Designing a nanobody against a DUF503 domain-containing protein

How does a binder grip a surface made mostly of β-strands, where greasy side chains lie beside polar groups? Burying the greasy parts is favorable, but any polar group that loses its water needs a new hydrogen-bond partner. This is the problem posed by a site on a DUF503 domain-containing protein from Bacillales.

Target sequence: MIVYVEVEYQIPDAHSLKEKRAVLQRMITRTKQKFNVSIAEIDHQNVWQRTRLALAVVSSSKPSAEREINNALHFLQSNPAWEQLEVWRDYF

Starting nanobody (VHH): QVQLQESGGGLVQAGGSLRLSCVASGRIDSNNIMVWFRQAPGKERKFVAAITSGGTNYAESVKGRFTISRDNAKNTVHLQMNSLKPEDTAVYYCHSFNIGTVEQYWGKGTQVTVSS

The predicted pose of the binder on its target:
């Protein structure tokens, strides 16, 4: 099964695409290194102060997949440079 | 838009090896999660292995025996299956999930039969 999450963040102190990309790339890279998840920016690529990320985990065990994706989300939420606007979860 | 074609299945004796391939007709990139599933006769389709941008994951029953890999230049995913057991007998399906678009595709499957 696949546990799928979309999460949207506001980055209030980003005043250029360069500043946004620095925050975003750091967090995406760290997330890939720490967790066995797929992660990518899927919307707001040209908006300085917003990003929408998708995360996915594939596992034979729903509880195991949910633990991994929740741990990744918790790590993403620890970033002081952004604030969570919404999160959406689905299963495939 | 994306078609998946599996190959490499067949009949093998227990303890033997097979290498499955899945070729995609469209682009597969870091946003594509590639998965192998299998279905034994009269059973539910079960997860075998996955490869994502963050790494690989395996069902417990195949850990240490099977290895998933991908070759993005050839749009191909492989499943190396070693130390095969009769309980590995199934139709093996390739599956693609794109996290950017939520699009999903399935191959038609390839039969693997492991004789005792």

All structures and changes in binding described here are computed predictions, not laboratory measurements. Numbering runs sequentially along each chain and follows no antibody scheme.

At the start, the binder's CDR3 loop rests on the target's strands: Phe97, Ile99, Val102 and Gln104 together cover target Ile2, Tyr4, Ile39, Ala40 and Phe92. Binder Ile33 (CDR1) and Thr52 (CDR2) meet target Ser38, while Phe47 (framework) and Ala50 (CDR2) meet target Val58. Also in CDR2, Thr56 and Asn57 form hydrogen bonds to target Asn36 and Val58, respectively.

Each variant carries one or more replacements in the binder and is compared with the reference, the best design so far.

1. Problem: What does p.Ile99Tyr, an aromatic replacement in CDR3, do? Solution: Predicted affinity falls sharply. Ile99 lies against target Tyr4, Ile39 and Ala40, and its backbone hydrogen-bonds to Tyr4. With tyrosine, the binder cannot be placed reliably, which suggests that the long ring does not fit the space isoleucine fills.

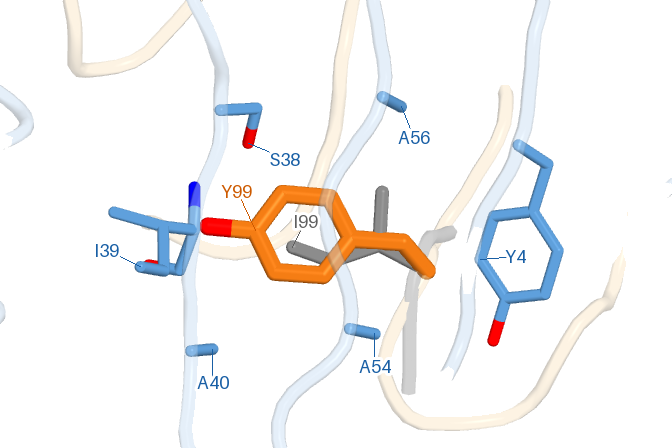
Close-up of p.Ile99Tyr laid onto the earlier design's pose, with the old side chain gray, the new one orange, and target Tyr4, Ser38, Ile39 and Ala40 among the residues in blue. Here and below, any dashes link polar atoms that lie close in one sampled model; the discussion ignores those that don't recur across predictions.

2. Problem: How does p.Ile33Val in CDR1 compare with the reference? Solution: It scores about level and is not adopted. Ile33 rests on target Ser38, whereas the shorter valine only grazes Ser38, Ala56 and Val58. Binder Ile99 also stops packing against target Tyr4. These losses appear to cost little.

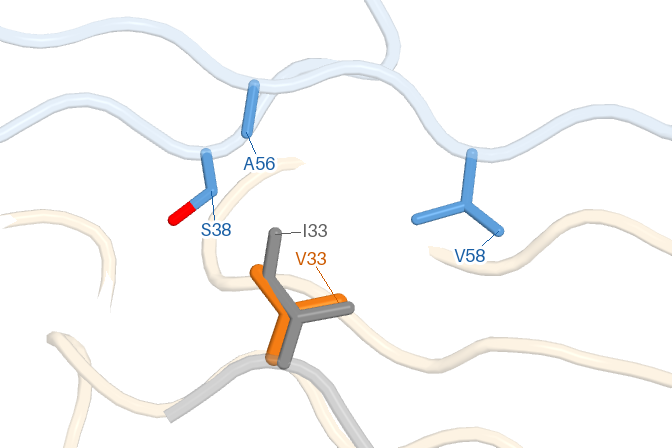
The p.Ile33Val replacement beside target Ser38, Ala56 and Val58.

3. Problem: What follows when p.Phe97Tyr adds a hydroxyl in CDR3? Solution: The variant scores far below the reference. Phe97 sits against target Ile2, Tyr4 and Phe92, a largely nonpolar patch, and the tyrosine version yields no trustworthy complex. The hydroxyl may crowd the patch or be buried without a partner.

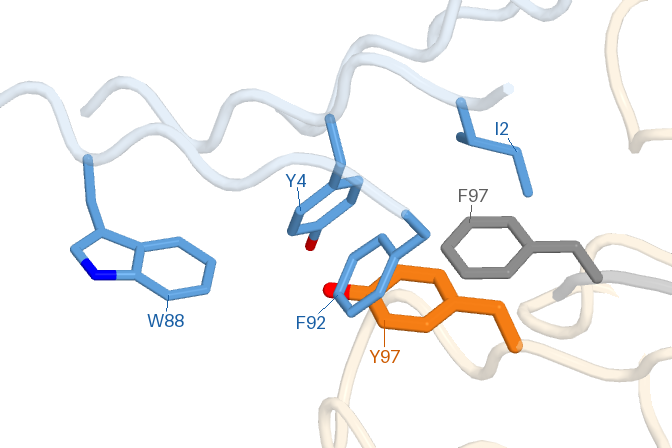
The p.Phe97Tyr replacement with target Ile2, Tyr4, Trp88 and Phe92.

4. Problem: How does p.Ile33Ala/p.Ser53Asp, spanning CDR1 and CDR2, fare? Solution: Predicted affinity falls. In the reference, Ile33 contacts target Ser38 and Ser53 just brushes target Lys32. An aspartate near a lysine might form a salt bridge, but the variant's placement is too uncertain to show one. Either the shortened side chain or the new charge could be responsible.

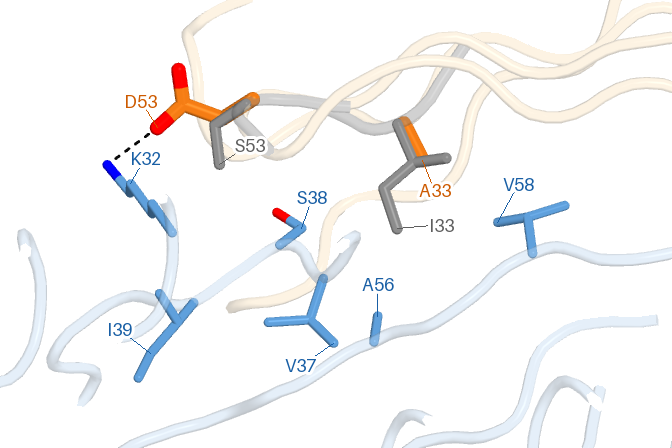
The p.Ile33Ala/p.Ser53Asp replacements near target residues including Lys32, Ser38 and Val58.

5. Problem: What happens with p.Phe97Leu, which stays hydrophobic but has no ring? Solution: It scores below the reference. No dependable arrangement replaces phenylalanine's contacts with target Ile2, Tyr4 and Phe92. Greasiness alone seems insufficient, perhaps because a broad, flat ring better matches the target's aromatic side chains.

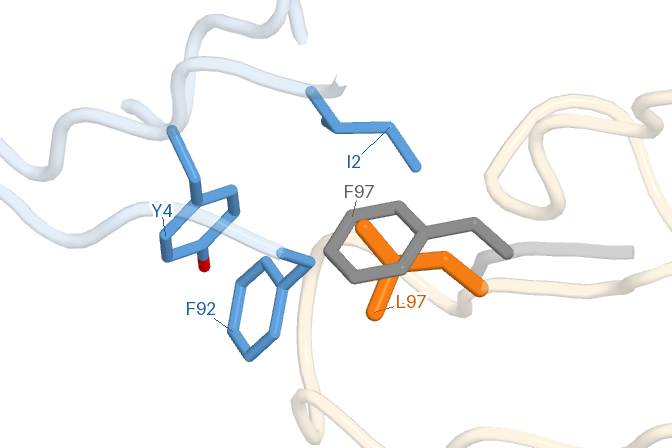
The p.Phe97Leu replacement with target Ile2, Tyr4 and Phe92.

6. Problem: And what of the small, polar side chain in p.Phe97Ser? Solution: Predicted affinity falls. The binding geometry is unresolved, and serine is probably too small to cover the patch beneath Phe97. Tyrosine fares worse than either serine or leucine, so overfilling this spot may cost more than underfilling it.

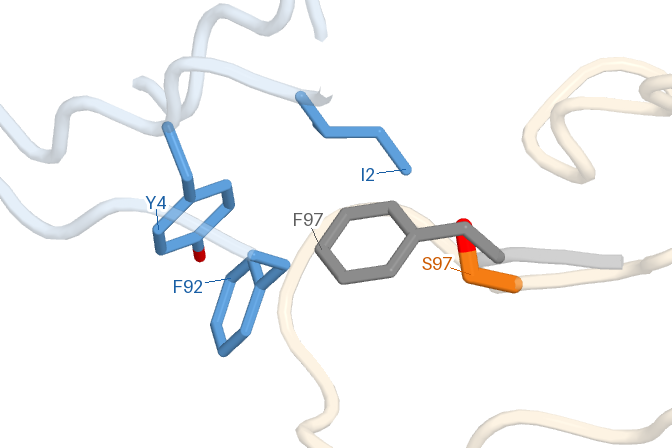
Target Ile2, Tyr4 and Phe92 around p.Phe97Ser.

7. Problem: Where does p.Ser53Tyr/p.Phe97Tyr, with new tyrosines in CDR2 and CDR3, stand? Solution: It scores far below the reference. Ser53 has only a glancing contact with target Lys32, while Phe97 covers the nonpolar patch, and neither tyrosine can be located with confidence. Since p.Phe97Tyr alone causes a large fall, little can be learned about position 53.

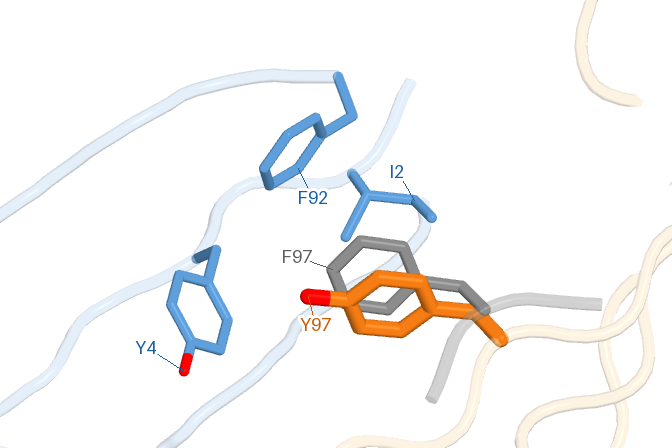
The p.Phe97Tyr replacement in this variant, with target Ile2, Tyr4 and Phe92.

8. Problem: What is the effect of p.Gly54Arg/p.Gln104His, in CDR2 and CDR3? Solution: Predicted affinity falls steeply. Beforehand, Gly54 skims target Lys32 and Gln104 leans on target Phe92. Afterward, the complex is too uncertain to read, and this pair alone cannot show which replacement does the damage.

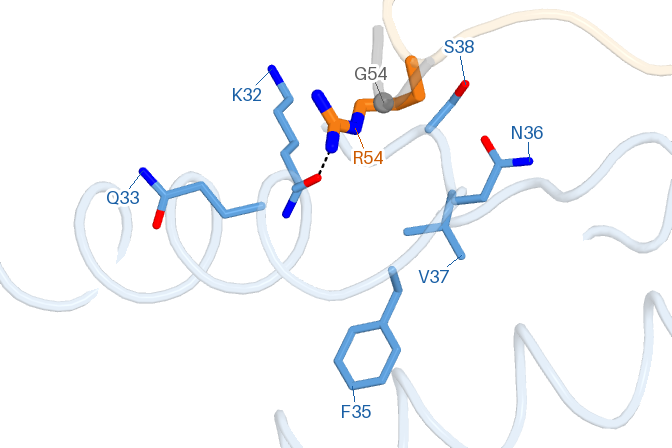
The p.Gly54Arg replacement with target Lys32, Gln33, Phe35, Asn36, Val37 and Ser38.

9. Problem: How does the design respond to p.Ala50Pro/p.Phe97Tyr? Solution: There is a large fall in predicted affinity. Ala50 touches target Val58 and Phe97 covers the nonpolar patch, but no credible binding mode emerges once they are replaced. Proline could distort CDR2, although the tyrosine is enough to account for the result.

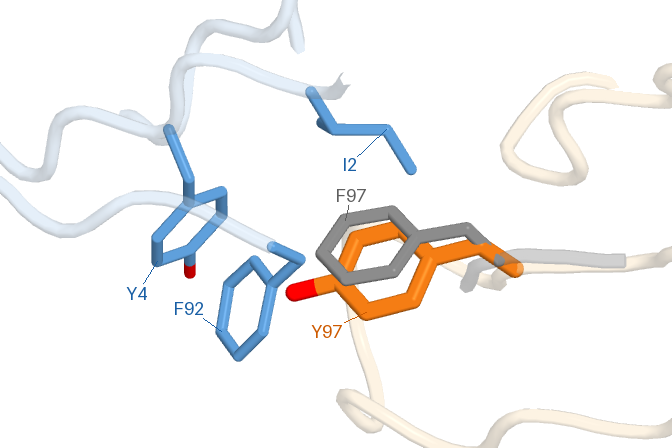
Target Ile2, Tyr4 and Phe92 beside this variant's p.Phe97Tyr.

10. Problem: What does p.Gly54Arg do by itself? Solution: It scores far below the reference, which is still the starting design. Glycine's light touch on target Lys32 gives way to an unreliable complex. Arginine's bulk, or its positive charge near that lysine, is a plausible cause. This could also explain variant 8, leaving the effect of p.Gln104His unknown.

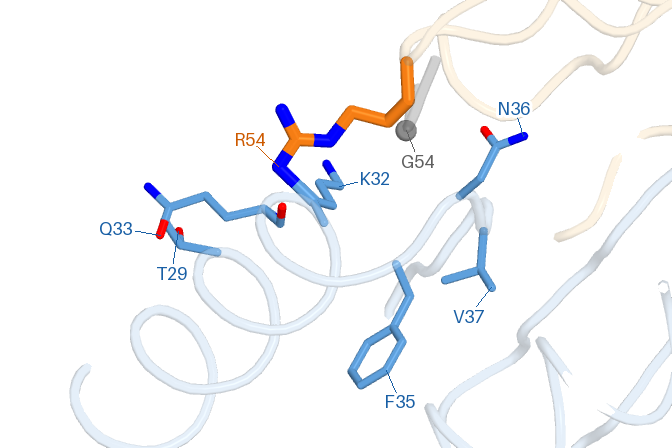
The p.Gly54Arg replacement with target Thr29, Lys32, Gln33, Phe35, Asn36 and Val37.

11. Problem: What comes of p.Val35Leu/p.Val102Ile, which adds a carbon each to CDR1 and CDR3? Solution: Predicted affinity rises, and this variant becomes the reference. Val35 hardly reaches target Val58, whereas leucine settles against it. Ile102 keeps valine's contacts with target Tyr4 and Phe92. Fuller hydrophobic packing is a likely explanation, but neither replacement is tested alone, so the credit belongs to the pair.

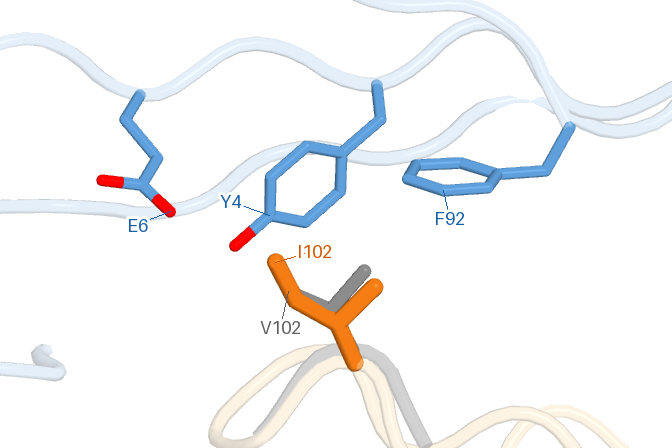
The p.Val102Ile replacement with target Tyr4, Glu6 and Phe92.

12. Problem: How does p.Leu35Ile/p.Ile102Pro, at the same positions, compare? Solution: It scores below the new reference. Ile35 reaches target Ile2 as well as Val58, Pro102 still meets target Tyr4 and Phe92, and binder Thr52 gains a hydrogen bond to target Asn36. The contacts therefore do not explain the fall. Proline might strain CDR3, but its effect is not isolated.

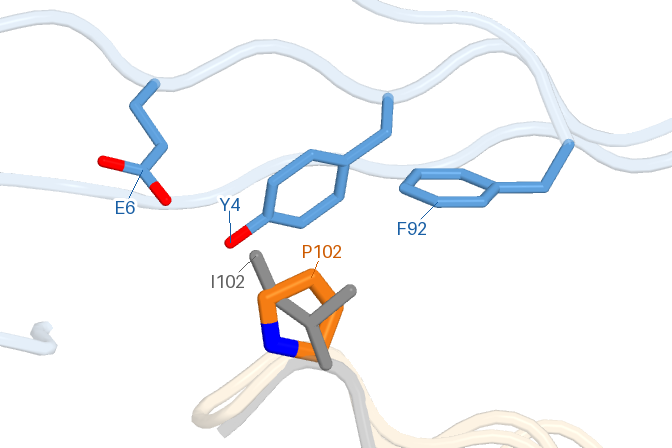
The p.Ile102Pro replacement with target Tyr4, Glu6 and Phe92.

13. Problem: What happens when p.Gly54Asn puts a neutral amide in CDR2? Solution: The variant scores above the reference and takes its place. Glycine only brushes target Lys32, Asn36 and Val37. Asparagine packs against Lys32 and hydrogen-bonds to the target backbone at Lys32, Phe35 and Val37, where a helix gives way to a loop. A compact amide can both donate and accept hydrogen bonds, which probably suits this backbone as the long, charged arginine does not.

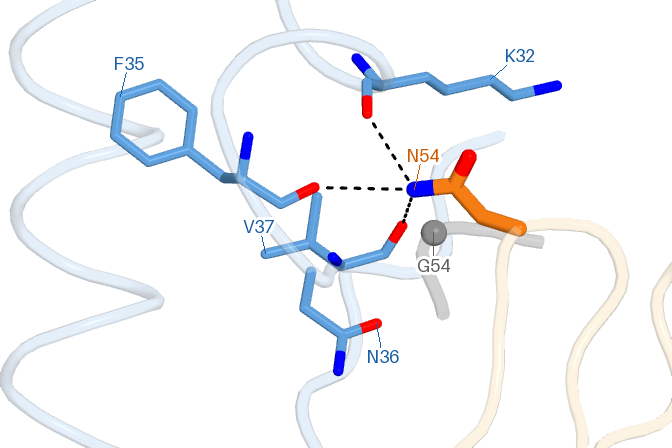
The p.Gly54Asn replacement with target Lys32, Phe35, Asn36 and Val37.

14. Problem: What does the larger side chain of p.Leu35Phe bring to CDR1? Solution: Predicted affinity falls a long way. In the current reference, Leu35 fits against target Ile2 and Val58, while the phenylalanine variant has no convincing docked position. The space seems to accommodate a medium aliphatic side chain but not a rigid ring.

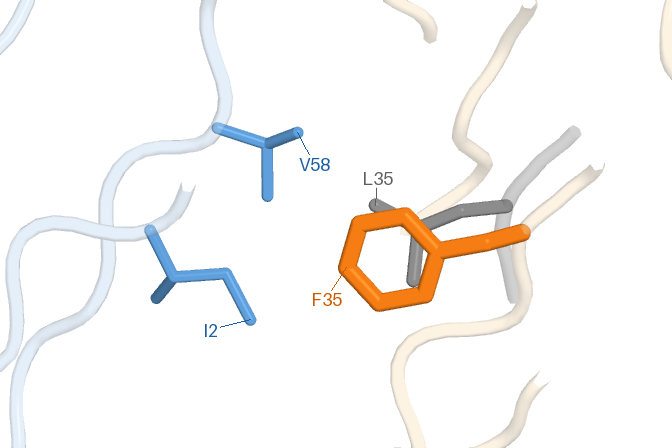
Target Ile2 and Val58 beside p.Leu35Phe.

15. Problem: How does p.Thr56Pro in CDR2 fare? Solution: It scores below the reference. The backbone of Thr56 hydrogen-bonds to target Asn36, whereas proline keeps no consistent contact with the target. Proline lacks a backbone NH and restricts the chain's shape, and either property could remove that bond.

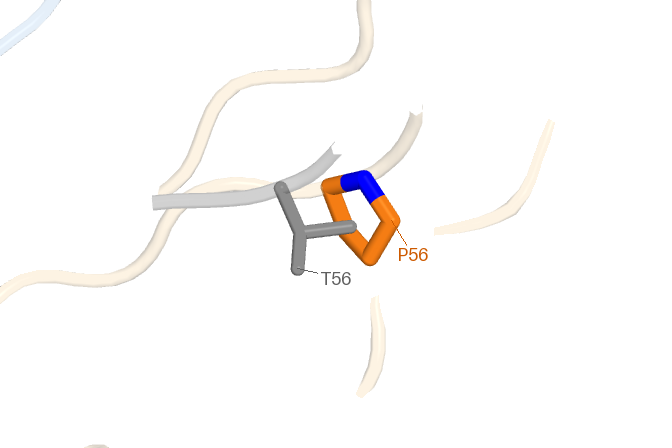
The p.Thr56Pro replacement, with no target residue close enough to be drawn.

16. Problem: What results from p.Gly55Met, next door in CDR2? Solution: Predicted affinity falls sharply. Methionine packs against target Asn36, which glycine scarcely touches, but binder Asn54 loses its hydrogen bond to the backbone of target Phe35. Glycine may permit a loop shape that aims Asn54 well, so the added contact could come at a neighbor's expense.

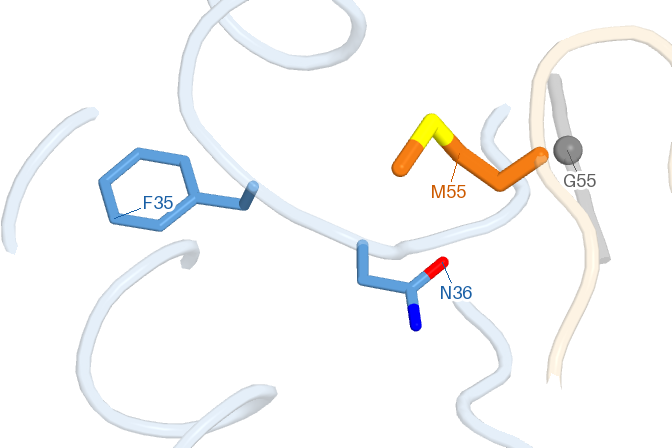
The p.Gly55Met replacement with target Phe35 and Asn36.

17. Problem: What does p.Asn57Ser, a shorter polar side chain in CDR2, do? Solution: Predicted affinity rises, making this variant the reference. Both asparagine and serine hydrogen-bond to the backbone of target Val58, so the contacts leave the gain unexplained. Serine may make the bond with less crowding.

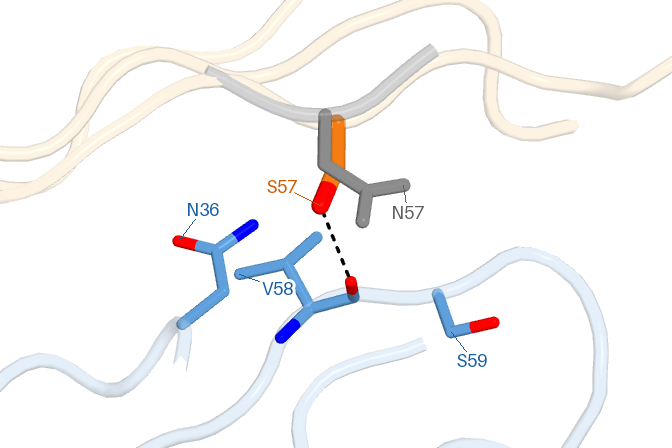
The p.Asn57Ser replacement with target Asn36, Val58 and Ser59.

The best design overall is variant 17, which carries p.Val35Leu/p.Gly54Asn/p.Asn57Ser/p.Val102Ile. It scores far above the starting nanobody, and its interface is predicted with confidence.

Final sequence: QVQLQESGGGLVQAGGSLRLSCVASGRIDSNNIMLWFRQAPGKERKFVAAITSNGTSYAESVKGRFTISRDNAKNTVHLQMNSLKPEDTAVYYCHSFNIGTIEQYWGKGTQVTVSS

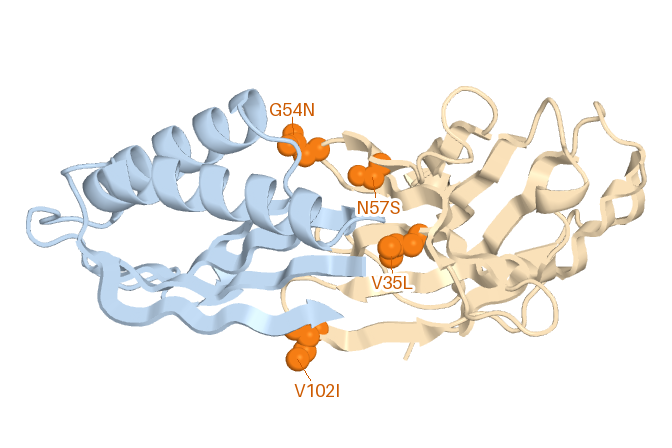
The whole final complex, with the target pale blue, the binder pale orange and the side chains that differ from the start as orange spheres.

What does this target want from a binder? Over its strands, the predictions favor closely fitted nonpolar side chains. Binder Phe97, against target Ile2, Tyr4 and Phe92, outscores tyrosine, leucine and serine. Ile99 keeps its backbone bond to target Tyr4 and is much preferred to tyrosine. Leu35, on target Ile2 and Val58, and Ile102, on target Tyr4 and Phe92, are favored as a pair, while position 33 accepts isoleucine or valine. Binder Phe47, Ala50 and Thr52 complete the packing around target Val58 and Ser38, although none is varied alone.

Along the target's accessible backbone, the predictions favor small, neutral hydrogen-bonding side chains in CDR2: Asn54 for target Lys32, Phe35 and Val37, and Ser57 for target Val58. Between them, they favor keeping Gly55 and the backbone bond from Thr56 to target Asn36. They argue against the aromatic replacements tried at binder positions 35 and 99, a hydroxyl on the ring at 97, arginine at 54, methionine at 55 and proline at 56.